An antibody Fv against a KilA-N domain protein

The starting design is an antibody Fv set against a KilA-N domain-containing protein from Gammaproteobacteria, with both of its chains touching the target. Nothing here has been assayed: the structures and all effects on binding are a model's predictions.

Target sequence: MNIIKFDFKGHQVGFNDDGWINATEAASRFGKRPNDWLILPDTVNYINALESTYQKIPYVKTSRARKDRGGGTWIHPKLAVRFARWLSVDFEIWCRAT

Starting design: VH: EVQLVQSGAEVKKPGASVKVSCKASGYIFTYFFIYWVRQAPGQGLEWIGEIDIQEVETNFNEKFKSRATLTVDTSTSTAYLELSSLRSEDTAVYYCARGDEFDYWGQGTLVTVSS VL: DIQMTQSPSSLSASVGDRVTITCKASQNVDDDLAWFQQKPGKAPKGLIRSASKLFSGVPSRFSGSGSGTDFTLTISSLQPEDFATYYCQQNYDDPVTFGQGTKVEIK

Structure prediction before any mutation:
Amino acid sequence: MNIIKFDFKGHQVGFNDDGWINATEAASRFGKRPNDWLILPDTVNYINALESTYQKIPYVKTSRARKDRGGGTWIHPKLAVRFARWLSVDFEIWCRAT
Amino acid sequence: EVQLVQSGAEVKKPGASVKVSCKASGYIFTYFFIYWVRQAPGQGLEWIGEIDIQEVETNFNEKFKSRATLTVDTSTSTAYLELSSLRSEDTAVYYCARGDEFDYWGQGTLVTVSS
Amino acid sequence: DIQMTQSPSSLSASVGDRVTITCKASQNVDDDLAWFQQKPGKAPKGLIRSASKLFSGVPSRFSGSGSGTDFTLTISSLQPEDFATYYCQQNYDDPVTFGQGTKVEIK
Repeated sequence: MNIIKFDFKGHQVGFNDDGWINATEAASRFGKRPNDWLILPDTVNYINALESTYQKIPYVKTSRARKDRGGGTWIHPKLAVRFARWLSVDFEIWCRAT
Repeated sequence: EVQLVQSGAEVKKPGASVKVSCKASGYIFTYFFIYWVRQAPGQGLEWIGEIDIQEVETNFNEKFKSRATLTVDTSTSTAYLELSSLRSEDTAVYYCARGDEFDYWGQGTLVTVSS
Repeated sequence: DIQMTQSPSSLSASVGDRVTITCKASQNVDDDLAWFQQKPGKAPKGLIRSASKLFSGVPSRFSGSGSGTDFTLTISSLQPEDFATYYCQQNYDDPVTFGQGTKVEIK
């Protein structure tokens, strides 16, 4: 997996070749973790709607690699903007531009 | 709400096998690993292994690798631990836990191995 | 295997006391250190992750510090519901290992 790092207000955020975001890395800046978002009923319902509307594929993947080599929870582009909104408005806008 | 509900207590004889179930609800089962940990009476916690449900890949503590099997049934959102060739020192409470940070745990399953 | 050694093995304290528990790893675990609370007859409950970050819903009287090999769990003002056994855990390298536990008794 090739990882491309982008700067957000002095912090690096990783994306892979398919546009997936390293959600663990992004959320850690806000003192949060993706696991707490992924259990929310609205999030589960949204993912189910993605599966119904587009395809039944994994929208979340976990990598056991070390943090500096892409470890953590990765989120599909179709889910990433909603995840970013949960973190902050500024980050959501940045993700849309990237 | 996230729940992990385990099967009931088991009493086994040495040499037998046991299979403990862990039914998950309240989240998308395939998005998180399931971990297995045990605790002998009056003692601490010992990691048995983990299963990546998406890839169906397992990783074991070497101590258990020859005797432990981890499986899942995604249609019922249930994970299983099977431990074979039981000995008296396998008497313990067996826990399943979710995620890479062990943030949710099952209630535990007491397995007693006695002759 | 990375061994996790806790100190003390047990302690008695009064409500309102500051309680400190230490955990030492046999080799570097960076910040991949967690603390768990376990009450009798119950499954463990996560308190601290990544050495110093609270799990959701954990009271702010709990805090963690340290990196590398030396880690500390602190309860700033002990409450009656804090009677439990506390375990540290490293998840830096396989196998995942836990400390032997520290039993906290309320006087």

Residues are numbered sequentially along each chain, not by an antibody scheme. Heavy-chain Ile28, Tyr31 and Phe32 lie against the target's helical residues Asn35, Leu38 and Ile47, while heavy-chain Tyr31 and Gln54 hydrogen-bond to the backbone of target Tyr59 and Val60. Carboxylates from the Fv meet the target's basic loop residues Arg33, Arg64 and Lys67. Each variant is built on the working design, the best so far, and compared with it.

The first variant is heavy-chain p.Asp100Thr, in CDR-H3, where the aspartate hydrogen-bonds to target Asn35. It ranks about level with the start and is set aside. The threonine only grazes target Thr62 and Arg64, and light-chain Asp32 loses its salt bridge to target Lys67, so neither lost contact appears essential.

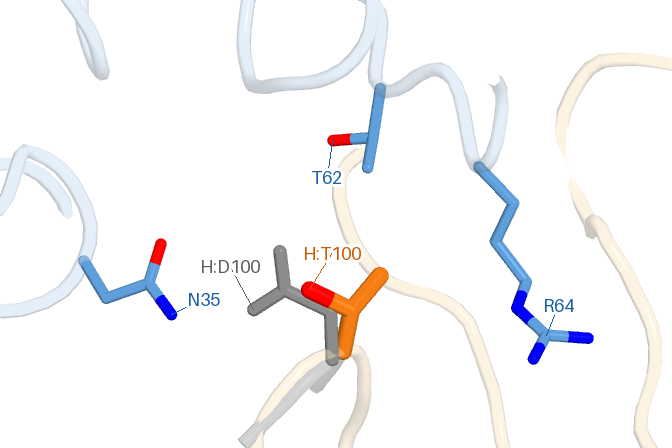
Heavy-chain p.Asp100Thr near target Asn35, Thr62 and Arg64, with the old side chain gray, the new one orange and target residues blue. Throughout, dashed lines are the polar contacts of just the one model drawn; the text goes by what most predictions agree on, which may be fewer bonds.

Heavy-chain p.Glu50Asp/p.Asp100Thr combines that swap with one in CDR-H2, where Glu50 lies against target Arg64 and forms a salt bridge with it. This variant ranks better and becomes the working design. Asp50 keeps the bridge, and Thr100 brushes target Thr62. Light-chain Asp93 gains a bridge to target Arg66, while light-chain Asp94 loses one to Arg64. Since the threonine alone changed little, the gain probably comes from the shorter acid or from the pairing; aspartate may hold Arg64 with less crowding.

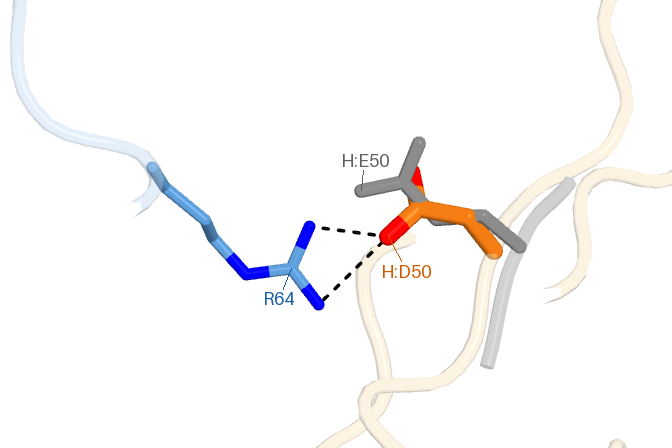
Heavy-chain p.Glu50Asp beside target Arg64.

Light-chain p.Lys53Arg replaces a CDR-L2 lysine that just reaches target Ser28. The ranking hardly moves, and the lysine stays. The arginine hydrogen-bonds to the backbone of Ser28, which seems to be worth little in this setting.

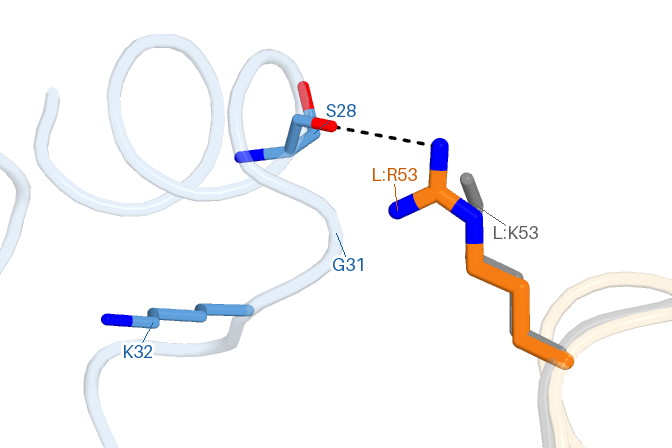
Light-chain p.Lys53Arg with target Ser28, Gly31 and Lys32.

Heavy-chain p.Asp50Thr/p.Asp103Ala removes the acid paired with target Arg64 and the CDR-H3 acid that rests against and pairs with target Arg33. The variant underperforms in silico and is dropped. Thr50 scarcely reaches Arg64, and Ala103 has no lasting contact. Hydrogen bonds appear elsewhere, including one from light-chain Asn91 to Arg64, but apparently cannot replace the ion pairs. The cost cannot be divided between the swaps.

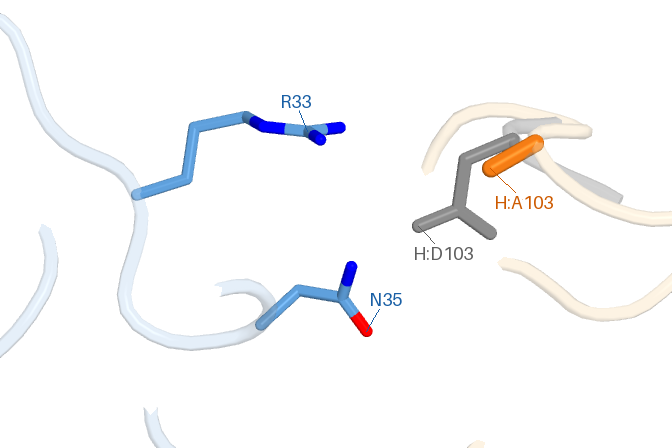
Heavy-chain p.Asp103Ala near target Arg33 and Asn35.

In light-chain p.Asp32Asn/p.Arg49Ser, the CDR-L1 aspartate was bridging to target Lys67, and the framework arginine was lying against target Arg33, positive charge beside positive charge. The result is a tie, so the working design stands. Asn32 lets go of the target, and Ser49 makes only glancing contact with Arg33. Relief of the repulsion may offset the lost bridge, or both effects may be small.

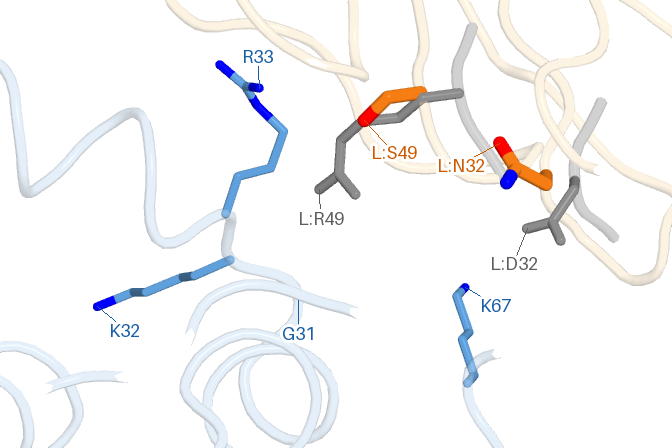
Light-chain p.Asp32Asn/p.Arg49Ser with target Gly31, Lys32, Arg33 and Lys67.

Light-chain p.Arg49Glu reverses the charge of that same neighbor of target Arg33. This design is expected to be a stronger binder and is carried forward. Glu49 still lies along Arg33 and now forms a salt bridge with it, while heavy-chain Glu101 trades its own bridge to Arg33 for a hydrogen bond to target Asn35. Turning repulsion into attraction is the likely reason for the gain.

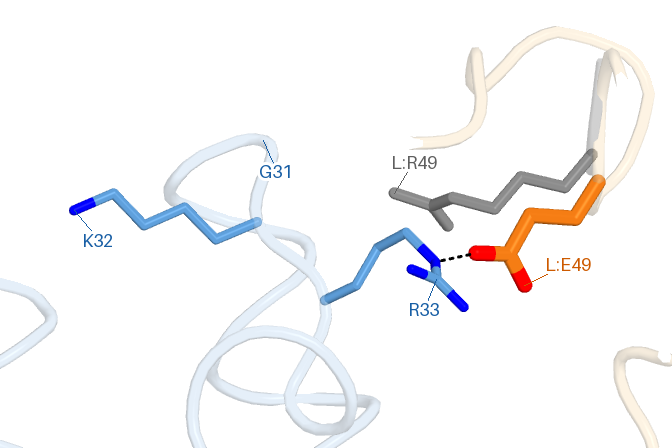
Light-chain p.Arg49Glu beside target Gly31, Lys32 and Arg33.

Next comes heavy-chain p.Tyr31Met/p.Gln54Phe. The CDR-H1 tyrosine covers target Ile47 and Val60 and hydrogen-bonds to the backbone of Tyr59; the CDR-H2 glutamine rests on target Pro58 and bonds to the backbone of Val60. The variant ranks far worse and is discarded. Met31 and Phe54 keep the nonpolar contacts, and the main chain at heavy-chain 31 still bonds to target Thr62, but the bonds to Tyr59 and Val60 are gone. Covering backbone polar groups without giving them partners is a plausible cause, though either swap could dominate.

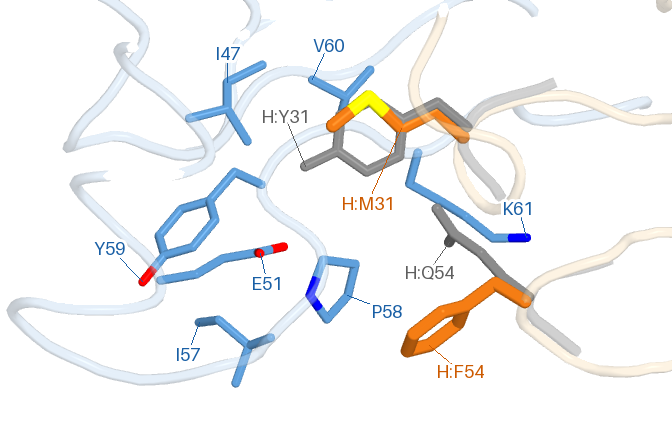
Heavy-chain p.Tyr31Met/p.Gln54Phe with target Ile47, Pro58, Tyr59, Val60 and neighboring residues.

Light-chain p.Asp94Val changes a CDR-L3 aspartate that, in the current working design, again pairs with target Arg64. Predicted binding is essentially unchanged, and the swap is not kept. Valine makes no persistent contact, so this bridge looks dispensable, perhaps because heavy-chain Asp50 already serves Arg64.

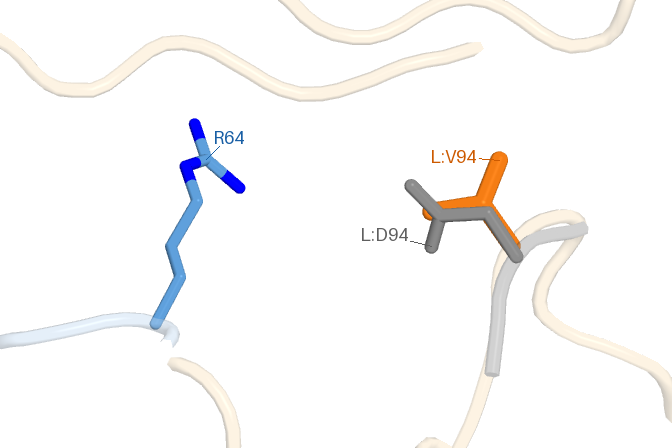
Light-chain p.Asp94Val near target Arg64.

Light-chain p.Val29Ile/p.Glu49Arg alters a CDR-L1 valine with no regular target contact and the glutamate paired with target Arg33. A weaker binder is expected, and the working design is retained. Ile29 also stays off the target, while Arg49 restores the like-charge contact, even though heavy-chain Glu101 returns to Arg33. Given the earlier result at this position, the arginine is the likelier cause.

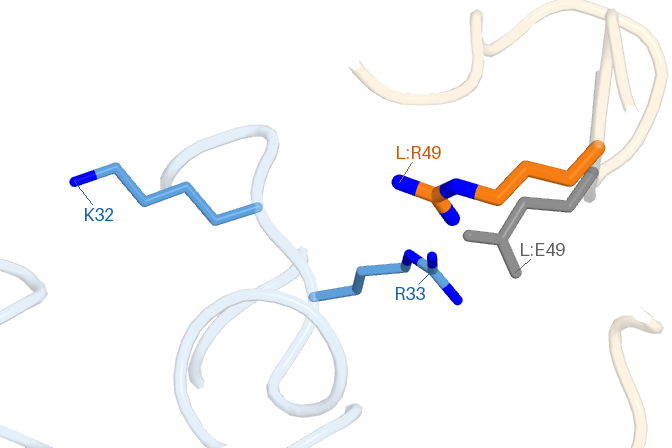
Light-chain p.Glu49Arg beside target Lys32 and Arg33.

Heavy-chain p.Tyr35Asn replaces a CDR-H1 ring that only skims target Arg64. It ranks worse, so the tyrosine remains. The asparagine has no stable contact, and heavy-chain Asn59 and light-chain Asp94 both lose Arg64. Those losses also accompanied p.Asp94Val without penalty, so the contacts explain little. The ring may instead support the pocket around Arg64 or the packing between the two variable domains.

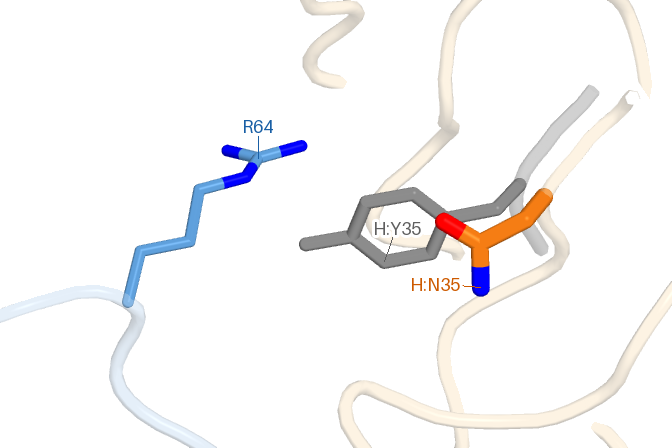
Heavy-chain p.Tyr35Asn near target Arg64.

Light-chain p.Asp94Glu lengthens the CDR-L3 acid that pairs with target Arg64. It performs much like the working design and is left out. Glu94 does not hold the bridge despite its charge, and light-chain Tyr92 picks up a hydrogen bond to target Arg66. As with valine, the position appears tolerant.

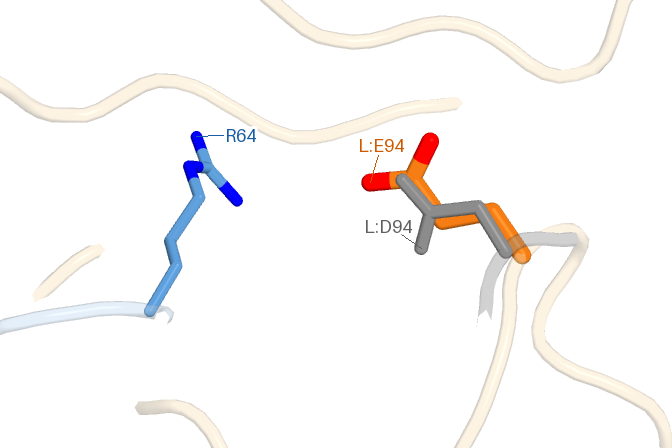
Light-chain p.Asp94Glu near target Arg64.

Light-chain p.Asp31Trp puts a large ring in place of a CDR-L1 aspartate bridging to target Lys67. There is no clear change in rank, and Asp31 stays. The tryptophan lies against the lysine, and light-chain Ser50 loses its hydrogen bond to it. Ring packing may substitute for the ion pair, or Lys67 may simply contribute little.

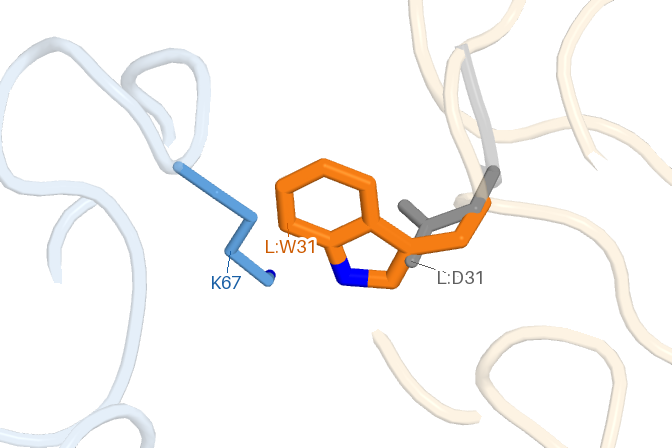
Light-chain p.Asp31Trp beside target Lys67.

The next variant joins heavy-chain p.Arg98Ser with light-chain p.Lys53Arg. The arginine, at the base of CDR-H3, lightly touches target Asn35 and Ile39, and the lysine grazes target Ser28. Together the swaps outperform the working design in silico, and both are adopted. Ser98 stays clear of the target, and Arg53 packs against Ser28 and Arg33. Heavy-chain Phe32 now reaches target Ile39, and heavy-chain Thr100 settles against target Thr62 and hydrogen-bonds to Asn35. Removing a bulky cation may let the heavy chain seat more closely. Arg53 made no difference earlier, but light-chain Glu49 was absent then, so neither swap can take sole credit.

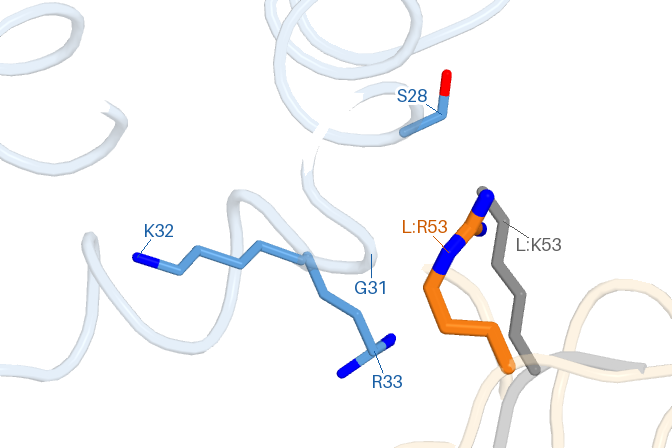
Light-chain p.Lys53Arg with target Ser28, Gly31, Lys32 and Arg33.

Heavy-chain p.Ile34Met changes a CDR-H1 residue that does not engage the target. The two designs rank alike, and isoleucine is kept. Methionine makes no contact either, consistent with a conservative swap away from the interface.

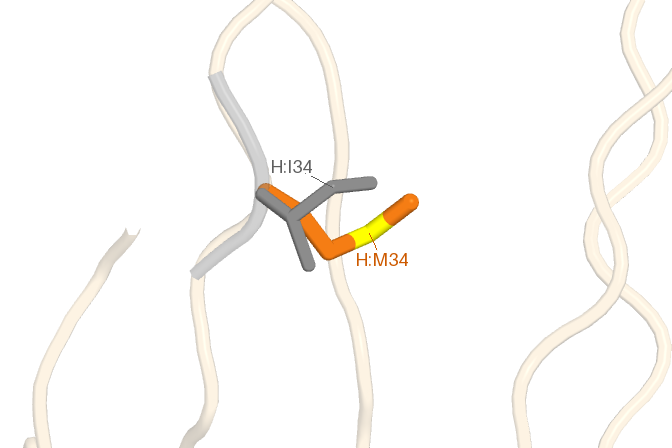
Heavy-chain p.Ile34Met, with no target residue near enough to be drawn.

Heavy-chain p.Ile28Lys is then paired with light-chain p.Leu54Arg. The CDR-H1 isoleucine sits on target Ile47, and the CDR-L2 leucine lies at the fringe of target Arg33. This pair underperforms in silico and is not taken up. Lys28 keeps the Ile47 contact and adds a hydrogen bond to target Asn48 and a salt bridge to Glu51; Arg54 remains marginal, and heavy-chain Phe32 loses target Ile39. New polar contacts evidently do not guarantee a gain. Disturbed hydrophobic packing or extra positive charge near Arg33 could be responsible.

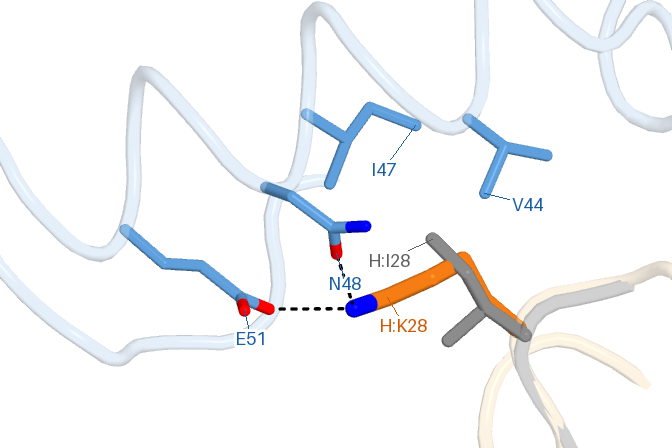
Heavy-chain p.Ile28Lys with target Val44, Ile47, Asn48 and Glu51.

Heavy-chain p.Asp50Glu/p.Thr100Asp restores the starting residues where aspartate pairs with target Arg64 and threonine engages target Asn35 and Thr62. The variant is expected to be a much weaker binder and is rejected. Glu50 still bridges to Arg64, but Asp100 merely rests against Asn35, without the hydrogen bond or the Thr62 contact, and heavy-chain Phe32 loses target Ile39. Light-chain contacts gained at target Lys67 do not compensate. The Asp50 and Thr100 pair seems to matter, perhaps more now that the threonine is closely seated, where a carboxylate would be costly to bury.

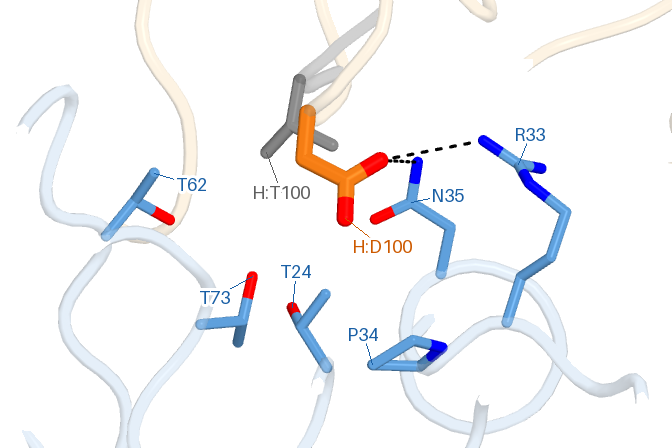
Heavy-chain p.Thr100Asp with target Arg33, Asn35, Thr62 and surrounding residues.

The best design overall thus carries heavy-chain p.Glu50Asp/p.Arg98Ser/p.Asp100Thr and light-chain p.Arg49Glu/p.Lys53Arg. It ranks far better than the start, and its interface is predicted with confidence.

Final design: VH: EVQLVQSGAEVKKPGASVKVSCKASGYIFTYFFIYWVRQAPGQGLEWIGDIDIQEVETNFNEKFKSRATLTVDTSTSTAYLELSSLRSEDTAVYYCASGTEFDYWGQGTLVTVSS VL: DIQMTQSPSSLSASVGDRVTITCKASQNVDDDLAWFQQKPGKAPKGLIESASRLFSGVPSRFSGSGSGTDFTLTISSLQPEDFATYYCQQNYDDPVTFGQGTKVEIK

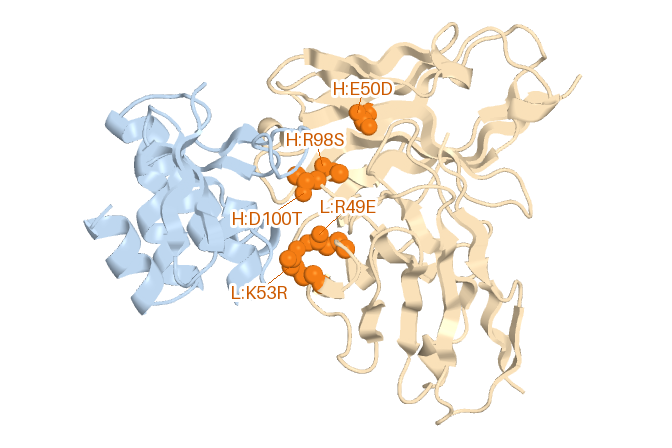
The final complex, with the target pale blue, the binder pale orange and the side chains that differ from the start as orange spheres.

For this target, the predictions favor well-placed acids at Arg33 and Arg64: light-chain Glu49 and heavy-chain Asp103 for the former, and the short heavy-chain Asp50 for the latter, with the ring of heavy-chain Tyr35 retained nearby. Near target Asn35 and Thr62 they favor the small, neutral heavy-chain Thr100, in combination with Asp50, and they favor heavy-chain Ser98 together with light-chain Arg53. Heavy-chain Ile28, Tyr31 and Phe32 supply hydrophobic and aromatic cover for target Leu38, Ile39, Ile47 and Val60, while heavy-chain Tyr31 and Gln54 provide polar groups for the target backbone at Tyr59 and Val60. Light-chain positions 31 and 94 look permissive. The changes to avoid are arginine at light-chain 49, stripping the acids from heavy-chain 50 and 103 together, and replacing both backbone-bonding side chains with purely nonpolar ones.